# Editing a minibinder against an ABC transporter ATP-binding protein

The starting design is an 82-residue minibinder with three helices and one strand, which slots between two strands of its target, an ABC transporter ATP-binding protein from Eubacteriales. All structures and binding outcomes here are computed, not measured.

Target sequence: MGRARHIGLFSVPSGKDKKIADEAIDEVGISSIRDKLCNHLSGGQLQLVFIARALASEPKVLVLDEPESHLDFRNQFMILNLIRRLVKERCLACIINTHYPEHALRLSDTTLLLGKKSYLFGRTREIITEKRIEEYFGISAKILPVPYKGEEIKAFVVLDTCVP

Starting binder: PSEALRDRFVSILSSATDLSEQEAEELADEILDGVADRLRERGVDPDVAADVLALFVRQVEEMLEALDAGEPPGVRLIHLVR

Here is the predicted structure of the unmutated complex.
Amino acid sequence: MGRARHIGLFSVPSGKDKKIADEAIDEVGISSIRDKLCNHLSGGQLQLVFIARALASEPKVLVLDEPESHLDFRNQFMILNLIRRLVKERCLACIINTHYPEHALRLSDTTLLLGKKSYLFGRTREIITEKRIEEYFGISAKILPVPYKGEEIKAFVVLDTCVP
Amino acid sequence: PSEALRDRFVSILSSATDLSEQEAEELADEILDGVADRLRERGVDPDVAADVLALFVRQVEEMLEALDAGEPPGVRLIHLVR
């Protein structure tokens, strides 16, 4: 699929071989689809395959373009959790493009919030606020703390649309 | 993207990796053109797009420097809205 080669799957390489590619496939948890023909995979499965292939080169920096898009709800969060784990375990840097403020709140420490005529850059918790969500996304929302397994998760609740 | 920004990015990639100068040039072009096209597709004003491209290059540089120093580079997010 020609559009699967957008900027989001670029990597800054470190140079490695196919044995590492097989290990990346196993680590991403897609071993069961390794033997399938690529034209039989869903868009979400294709995204996981592209991430695994990018990891095979053992990159220093991984750039992902909407890695969670077009996935069902469960798979969206599986991808976010995978990225968080891989960054920690492989000491690799990750730059991610997403349209989902909740995913930014869960995944990143630093955010560039980009509009057509302005941008803000800084710490995610300082950048992603209810007022800025209205300004940049045209959505009225609440960001609420939810305790979970000894941590605090920021829940994102969409209330209505609004004019930015 | 400006030619100066491309040359800077090539220098960053060449110094931080084992890529040849030609390989670094090809990768830098691919990445910067891809990001610039994405910003244009979303209707981002040219002045904002120029700032974002420069910031993107700076983030890559800082992350590569952190990795070289043995420091955690973190997860950094570019949130492209529309």
């Amino acid at each position: 699929m020609g559009r699967a080669r957008h900027i989001g799957l670029f990597s800054v390489p470190s140079g490695k071989d196919k044995k590492i590619a097989d290990e990346a496939i196993d680590e991403v948890g897609i071993s069961s689809i390794r033997d399938k023909l690529c034209n039989h995979l869903s868009g979400g499965q294709l995204q996981l395959v592209f991430i695994a292939r990018a990891l095979a080169s053992e990159p220093k920096v991984l750039v992902l373009d909407e890695p969670e898009s077009h996935l069902d709800f469960r798979n969206q969060f599986m991808i976010l959790n995978l990225i968080r784990r891989l960054v920690k375990e492989r000491c690799l840097a990750c730059i991610i493009n997403t349209h989902y403020p909740e995913h930014a709140l869960r995944l990143s420490d630093t955010t560039l919030l980009l509009g057509k005529k302005s941008y803000l850059f800084g710490r995610t918790r300082e950048i992603i606020t209810e007022k800025r969500i209205e300004e940049y996304f045209g959505i009225s929302a609440k960001i609420l703390p939810v305790p979970y397994k000894g941590e605090e998760i920021k829940a994102f609740v969409v209330l209505d649309t609004c004019v930015p | 993207p400006s030619e100066a920004l491309r040359d800077r990015f090539v220098s960053i990639l060449s110094s931080a990796t084992d890529l040849s100068e030609q390989e670094a040039e090809e990768l830098a072009d691919e990445i910067l053109d891809g990001v610039a096209d994405r910003l244009r597709e979303r209707g981002v004003d040219p002045d904002v797009a120029a700032d974002v491209l420069a910031l993107f290059v700076r983030q890559v540089e800082e992350m590569l420097e952190a990795l070289d120093a043995g420091e955690p580079p973190g997860v950094r997010l570019i949130h492209l809205v529309r």

The binder's strand, Val75 to Leu80, forms backbone hydrogen bonds along both edges. Its third helix lays Leu55, Phe56 and Met63 across hydrophobic target side chains, while Arg38 and Arg42 on its second helix form salt bridges. Each variant is made from the baseline, the best design so far, and compared with it.

## 1. V44Q and I78M

Problem: With V44Q and I78M swapped in, does the binder hold the target any differently?

Solution: Yes, its predicted hold is far weaker, so the baseline stays. Binder loop residue Val44 rests on target Leu114, which the polar glutamine only grazes. In the strand, Met78 loses isoleucine's packing against target Ile95 and Leu112, and its backbone bonds to Leu112 instead of Ile96. The pose shifts, and either edit could be responsible.

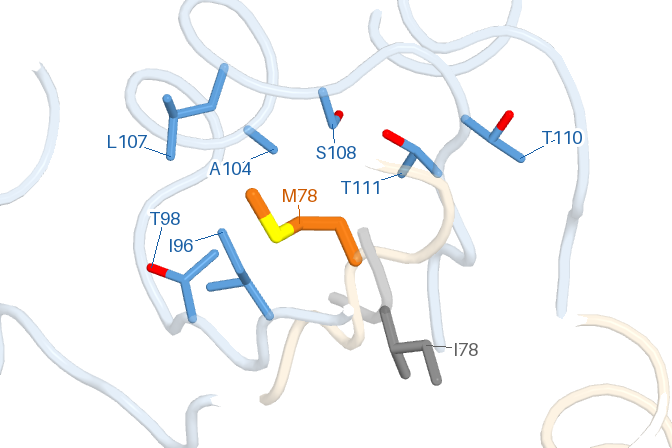
I78M near target Ile96, Thr98 and Ala104, with the old side chain gray, the new one orange and target residues blue. Throughout, dashed lines are the polar contacts of just the one model drawn; the text follows the consensus of the predictions, so the two can differ.

## 2. F56V and V75Y

Problem: Will F56V and V75Y let the binder engage the target more strongly?

Solution: No, predicted engagement is far weaker, and both are dropped. The binder's helical Phe56 covers target Val63 and Ile95, while its strand residue Val75 fits against Val87, Leu107 and Ser108. Shrinking one may leave a gap and enlarging the other may crowd, but the variant cannot be placed reliably enough to tell.

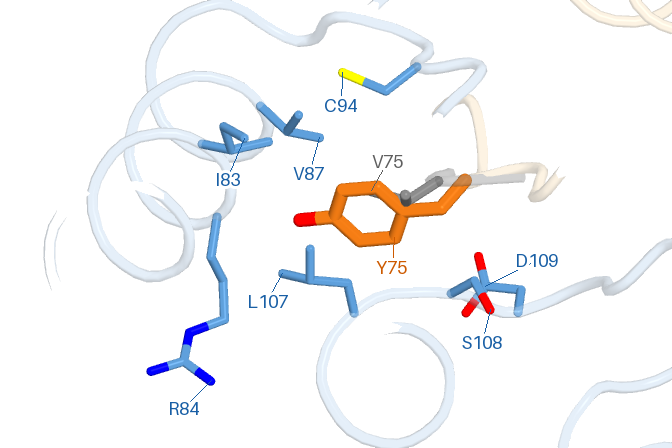
V75Y beside target Val87, Leu107 and Ser108.

## 3. G34F, L55Q and P73N

Problem: Could you tell me whether G34F, L55Q and P73N improve affinity?

Solution: No, predicted affinity drops sharply, and the baseline stands. Binder Gly34, in the second helix, has no stable target partner, whereas Leu55 meets target Leu112 and Phe121, and loop residue Pro73 meets Ala93. Glutamine plausibly suits that oily patch poorly, though the variant's pose is too uncertain to assign blame.

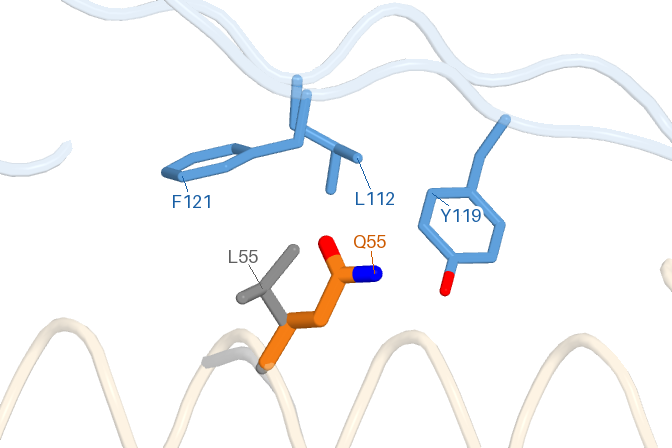
L55Q overlaid on the earlier design's pose, with target Leu112, Tyr119 and Phe121.

## 4. V48N and H79I

Problem: Do V48N and H79I change the binder's hold?

Solution: Yes, the modelled hold weakens, so neither is kept. In the third helix, Asn48 trades valine's packing on target Lys117 and Ser118 for a hydrogen bond to the Lys117 backbone and contact with Tyr119. In the strand, Ile79 keeps the backbone pairing but loses histidine's hydrogen bond to target Thr98 and its packing from Thr98 to Pro101, turning toward Ala104, Thr111 and Leu113. Either exchange could be costly.

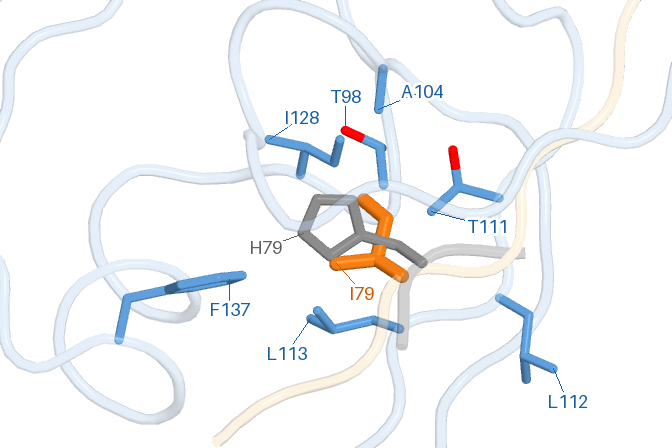
H79I among target Thr98, Ala104, Leu113 and Phe137.

## 5. D18S and R82N

Problem: Will D18S and R82N strengthen engagement?

Solution: Yes, predicted engagement is stronger, and this becomes the baseline. The binder's terminal Arg82 only skims the target, while Asn82 hydrogen-bonds to the backbone of target Tyr136 and lies against Tyr136 and Phe137. The shorter amide may seat the tail better, although loop residue Ser18 also gains faint contact, with target Phe10 to Val12. The binder's strand also rearranges around Ile78 and His79.

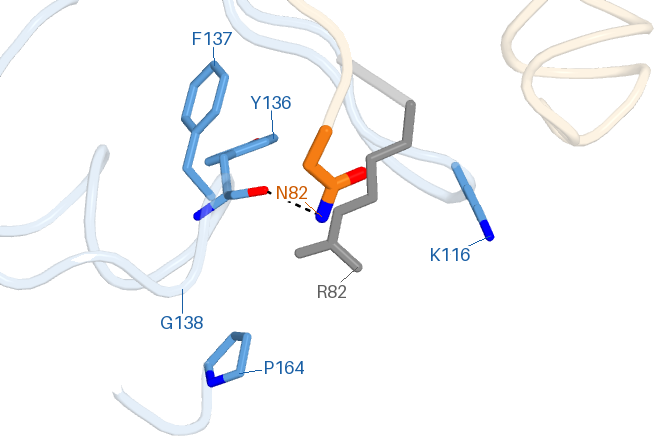
R82N beside target Tyr136 and Phe137.

## 6. G43W and M63F

Problem: Would G43W and M63F improve affinity?

Solution: No, computed affinity falls, and both are discarded. Binder loop residue Trp43 merely brushes target Lys116, as glycine does. Helical Phe63 leaves methionine's target partners Cys94 and Ile95 for Lys60, Val61 and Leu92, perhaps because a rigid ring adapts less readily. Binder Arg38 also loses its salt bridge to target Glu66.

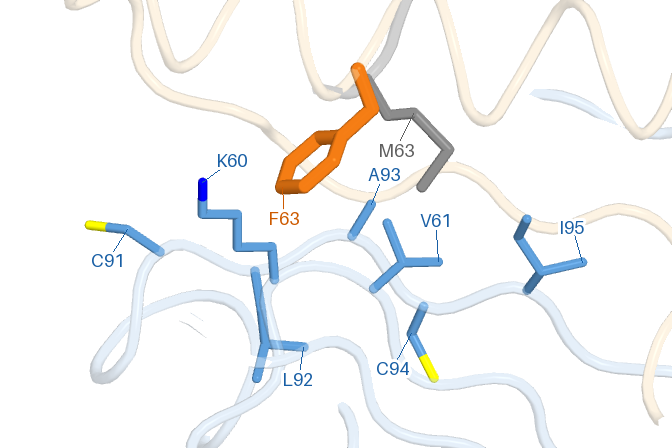
M63F near target Lys60, Val61, Ala93 and Ile95.

## 7. G43K, V44D and L67V

Problem: If we introduce G43K, V44D and L67V, does the binder hold on differently?

Solution: Yes, it is predicted to hold far less well, leaving the baseline unchanged. Binder Lys43 and Val67 keep much the same contacts as their predecessors, but Asp44 gives up valine's packing on target Leu114, a likely poor partner for a charge. Nearby, binder Arg42 loses its bonds to target Glu66 and His99.

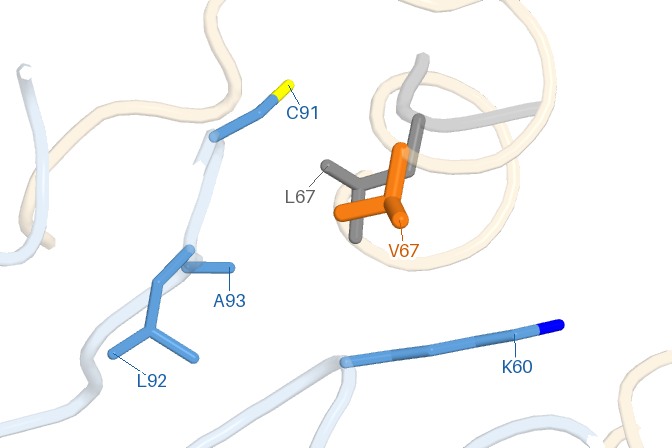
L67V beside target Lys60 and Cys91.

## 8. R38I, G74S and H79F

Problem: Can R38I, G74S and H79F make the binder engage more strongly?

Solution: No, modelled engagement weakens, and none is retained. Uncharged Ile38 cannot form arginine's salt bridges to target Asp65 and Glu66. Loop residue Ser74 gains a backbone bond to target Cys94, while Phe79 abandons histidine's bonds to target Ile96, Asn97 and Thr98 for the pocket around Tyr100 and Pro101. The lost polar bonds may outweigh these gains.

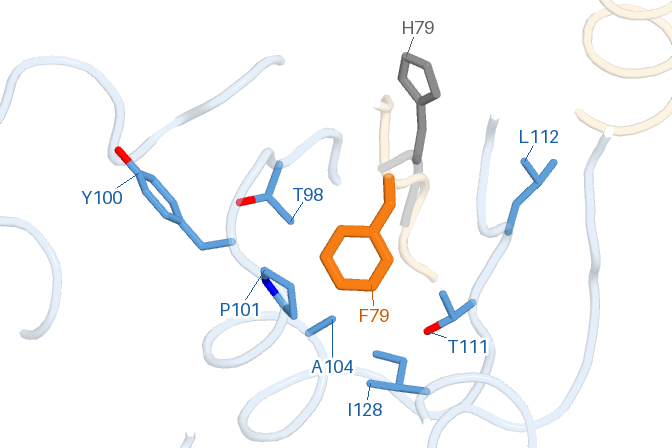
H79F among target Tyr100, Pro101 and Ile128.

## 9. I78V and H79L

Problem: Could you say whether I78V and H79L raise affinity?

Solution: Yes, predicted affinity improves, and both join the baseline. Beforehand, the binder's Ile78 backbone pairs with target Leu112, and His79 with Ile96 and Thr98. Now Val78 pairs with target Ile96 and Thr98, and Leu79 with Leu112 and Leu114. The leucine fills a target pocket lined by Tyr100, Pro101, Leu113, Ile128 and Phe137. Together, the edits appear to combine fuller strand pairing with hydrophobic burial.

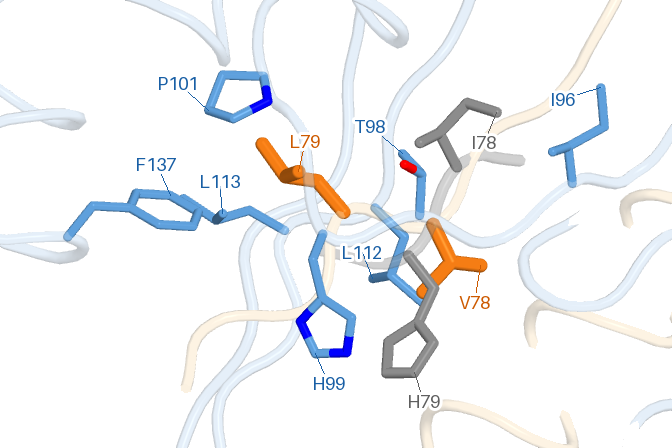
H79L and I78V with target Ile96, Thr98, Leu113 and Phe137.

## 10. G74P and V75E

Problem: Does swapping in G74P and V75E alter the hold?

Solution: Yes, the computed hold is much weaker, so the baseline remains. Binder Glu75 leaves valine's site by target Val87 and Leu107 to form a salt bridge with Arg123, while Pro74 settles against target Ala93. The pose shifts, and binder Arg76 loses its backbone bonds to target Cys94 and Ile96. The new charge pair seemingly cannot repay the disrupted strand.

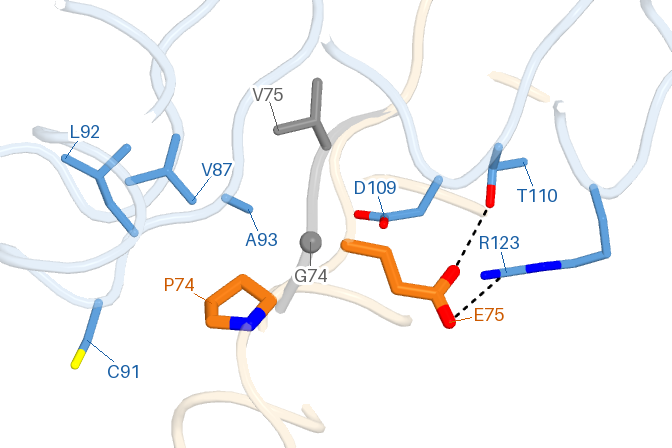
V75E and G74P with target Val87, Ala93 and Arg123.

## 11. R42K and L79Q

Problem: Will R42K and L79Q give stronger engagement?

Solution: No, it is predicted to weaken, and the variant is set aside. Binder Lys42 lacks arginine's bonds to target Glu66 and His99. Gln79 preserves the backbone pairing but retains only target Thr98 and Phe137 among leucine's packing partners, suggesting that an amide suits this largely hydrophobic pocket less well.

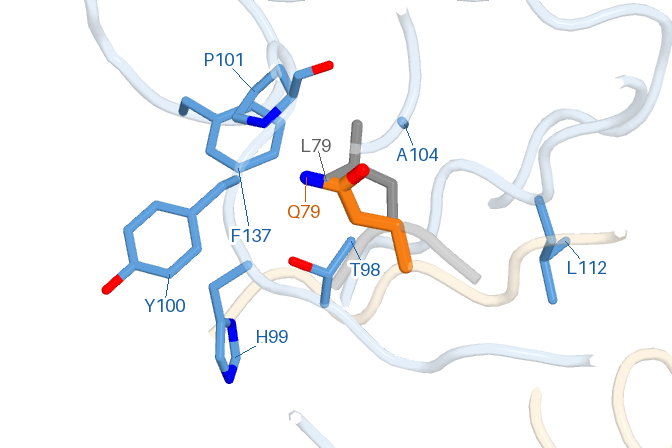
L79Q among target Thr98, Pro101 and Phe137.

## 12. G43W, M63L and V81Y

Problem: Is affinity improved by G43W, M63L and V81Y?

Solution: No, expected affinity drops, and none carries forward. Binder Trp43 now leans on target Lys116, and Leu63 keeps methionine's partners. In the tail, Tyr81 loses valine's contacts with target Leu113, Tyr136 and Phe137 and its backbone bond to Leu114, possibly because the ring is too bulky.

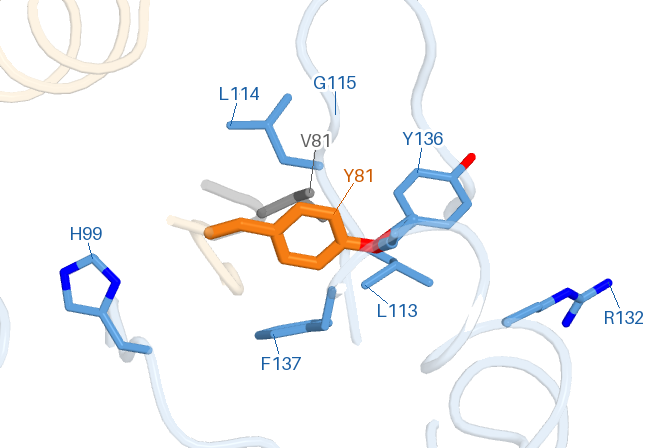
V81Y near target Leu114, Tyr136 and Phe137.

## 13. V48L and L77V

Problem: With V48L and L77V, does the binder hold on any differently?

Solution: Not really; the predicted hold is about the same, and the baseline stays. The longer Leu48 adds contact with target Tyr119, while the shorter strand residue Val77 no longer reaches target Ile96, Thr98 or Leu107 but keeps its backbone bonds. The effects may cancel, or both may be small.

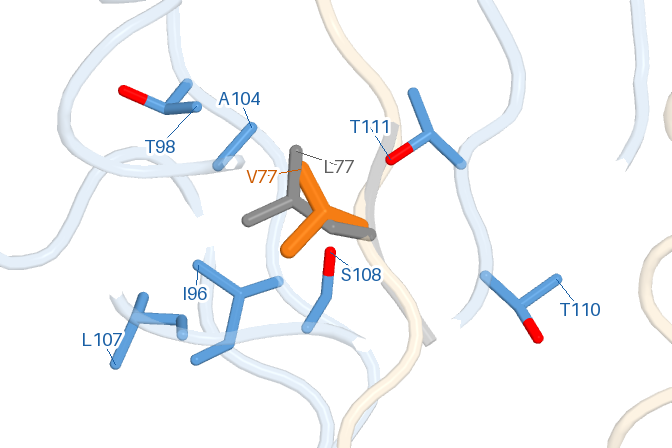
L77V beside target Ile96, Ala104 and Ser108.

## 14. R42K and L80M

Problem: Will R42K and L80M let the binder engage more firmly?

Solution: No, modelled engagement is about equal, so neither is adopted. This time binder Lys42 preserves the bonds to target Glu66 and His99. Met80, ending the strand, sheds packing on target Thr98, His99 and Leu114 yet retains its backbone bonds, which may matter more here.

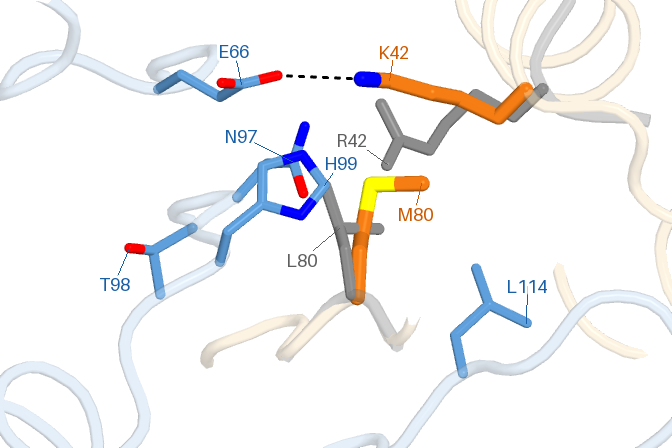
L80M and R42K with target Glu66, Asn97 and His99.

## 15. S18D, R42S and L77T

Problem: May I ask whether S18D, R42S and L77T improve affinity?

Solution: Yes, computed affinity rises, making this the baseline. Binder Thr77 packs less widely than leucine but adds hydrogen bonds to target Ser108 and Thr111. Similarly shaped valine lacks these bonds, so the hydroxyl is a plausible contributor, though never tested alone. The restored Asp18 makes no lasting contact, and the gain comes even though Ser42 forfeits the bonds to target Glu66 and His99.

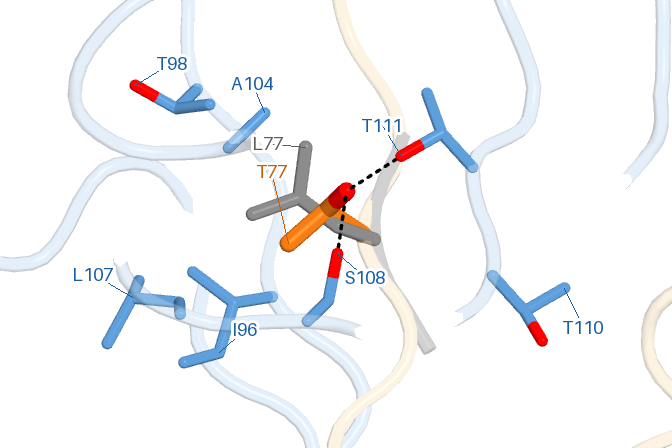
L77T beside target Ala104, Ser108 and Thr111.

## 16. I31L, L39K and L55A

Problem: Is the hold any different with I31L, L39K and L55A?

Solution: Yes, it is far weaker in the prediction, and all are dropped. In the second helix, Leu31 gains contact with target Val63, while Lys39 loses a glancing touch on Leu114. Binder Ala55 scarcely reaches target Leu112 and misses Phe121, probably leaving exposed the hydrophobic patch that leucine covers.

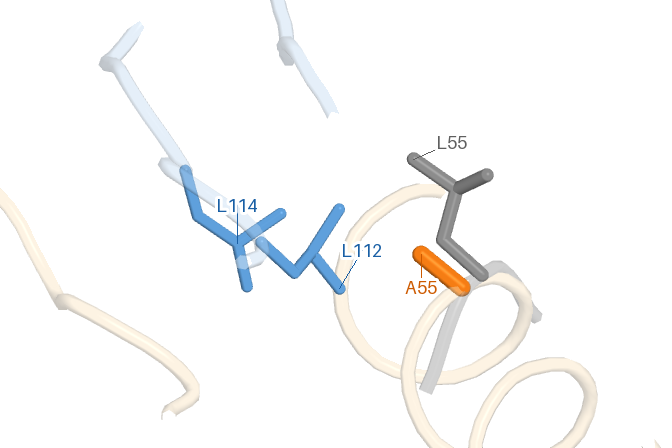
L55A with target Leu112 and Leu114, the old binder overlaid on the new pose.

## 17. T77F and L79R

Problem: Would T77F and L79R strengthen engagement?

Solution: No, predicted engagement falls steeply, and the baseline stands. Binder Phe77 packs more broadly but loses threonine's hydrogen bonds to target Ser108 and Thr111. Arg79 leaves leucine's pocket to bond with target Asn97 and His99, giving up backbone pairing with Leu112 and Leu114. The cost of burying a charge may explain that move.

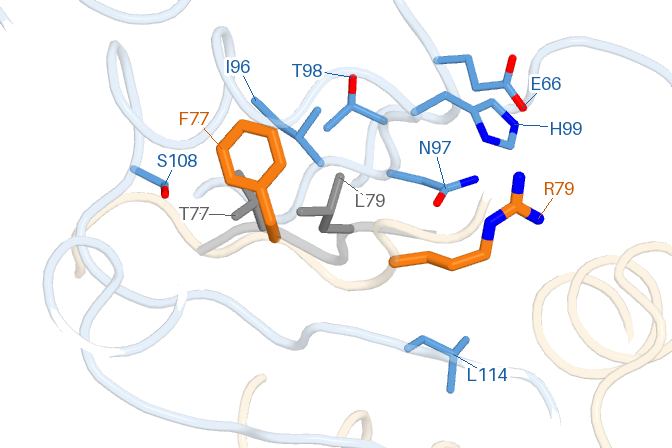
L79R and T77F with target Asn97, His99 and Ser108.

## 18. D18G and L67I

Problem: Could you tell me if D18G and L67I increase affinity?

Solution: No, predicted affinity is steady, and neither is kept. Binder position 18 still has no stable target partner. Helical Ile67 stays against target Lys60 while losing Cys91, apparently a tolerable change.

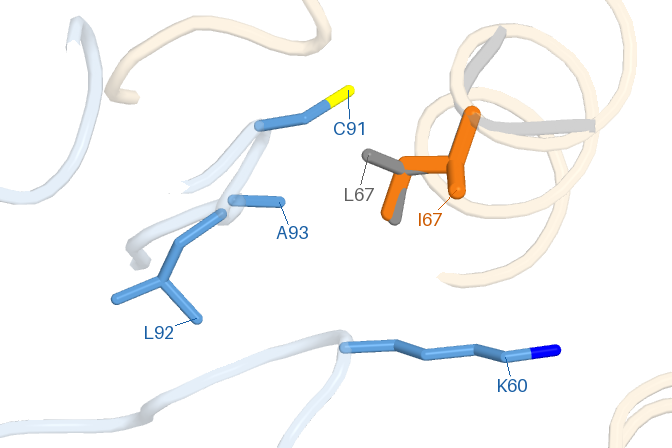
L67I near target Lys60 and Cys91.

## What this target wants from a binder

The best design is variant 15, predicted to bind far better than the start, with a confidently modelled interface. It carries R42S, L77T, I78V, H79L and R82N.

Final binder: PSEALRDRFVSILSSATDLSEQEAEELADEILDGVADRLRESGVDPDVAADVLALFVRQVEEMLEALDAGEPPGVRTVLLVN

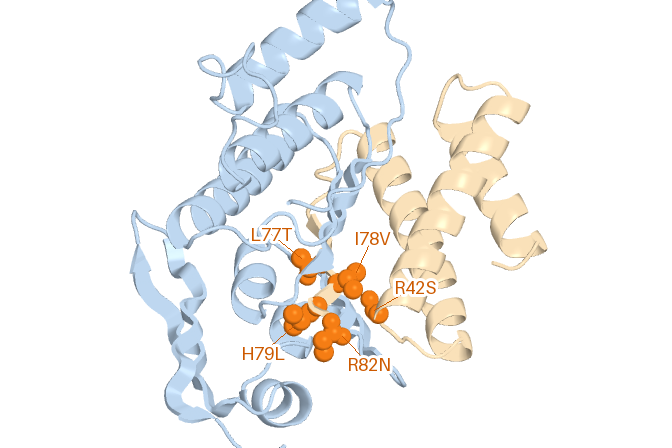
The final complex, with the target pale blue, the binder pale orange and side chains that differ from the start as orange spheres.

Because the edits come in groups, individual preferences are inferences. Above all, the predictions favor a binder strand paired along both edges, with target Cys94 to Thr98 and Thr110 to Leu114. On the binder, they favor compact valines at 75, 78 and 81, a small hydroxyl side chain at 77, leucine at 79 and a short amide at 82. Around that strand, they favor keeping hydrophobic Val44, Leu55, Phe56 and Met63, with Arg38 facing the target's acidic pair. A salt bridge from position 42 appears dispensable.

Predicted binding suffers in variants that put charge at binder positions 44, 75 or 79, place aromatic rings at 63, 75 or 81, shrink Leu55 or Phe56, or make position 55 polar.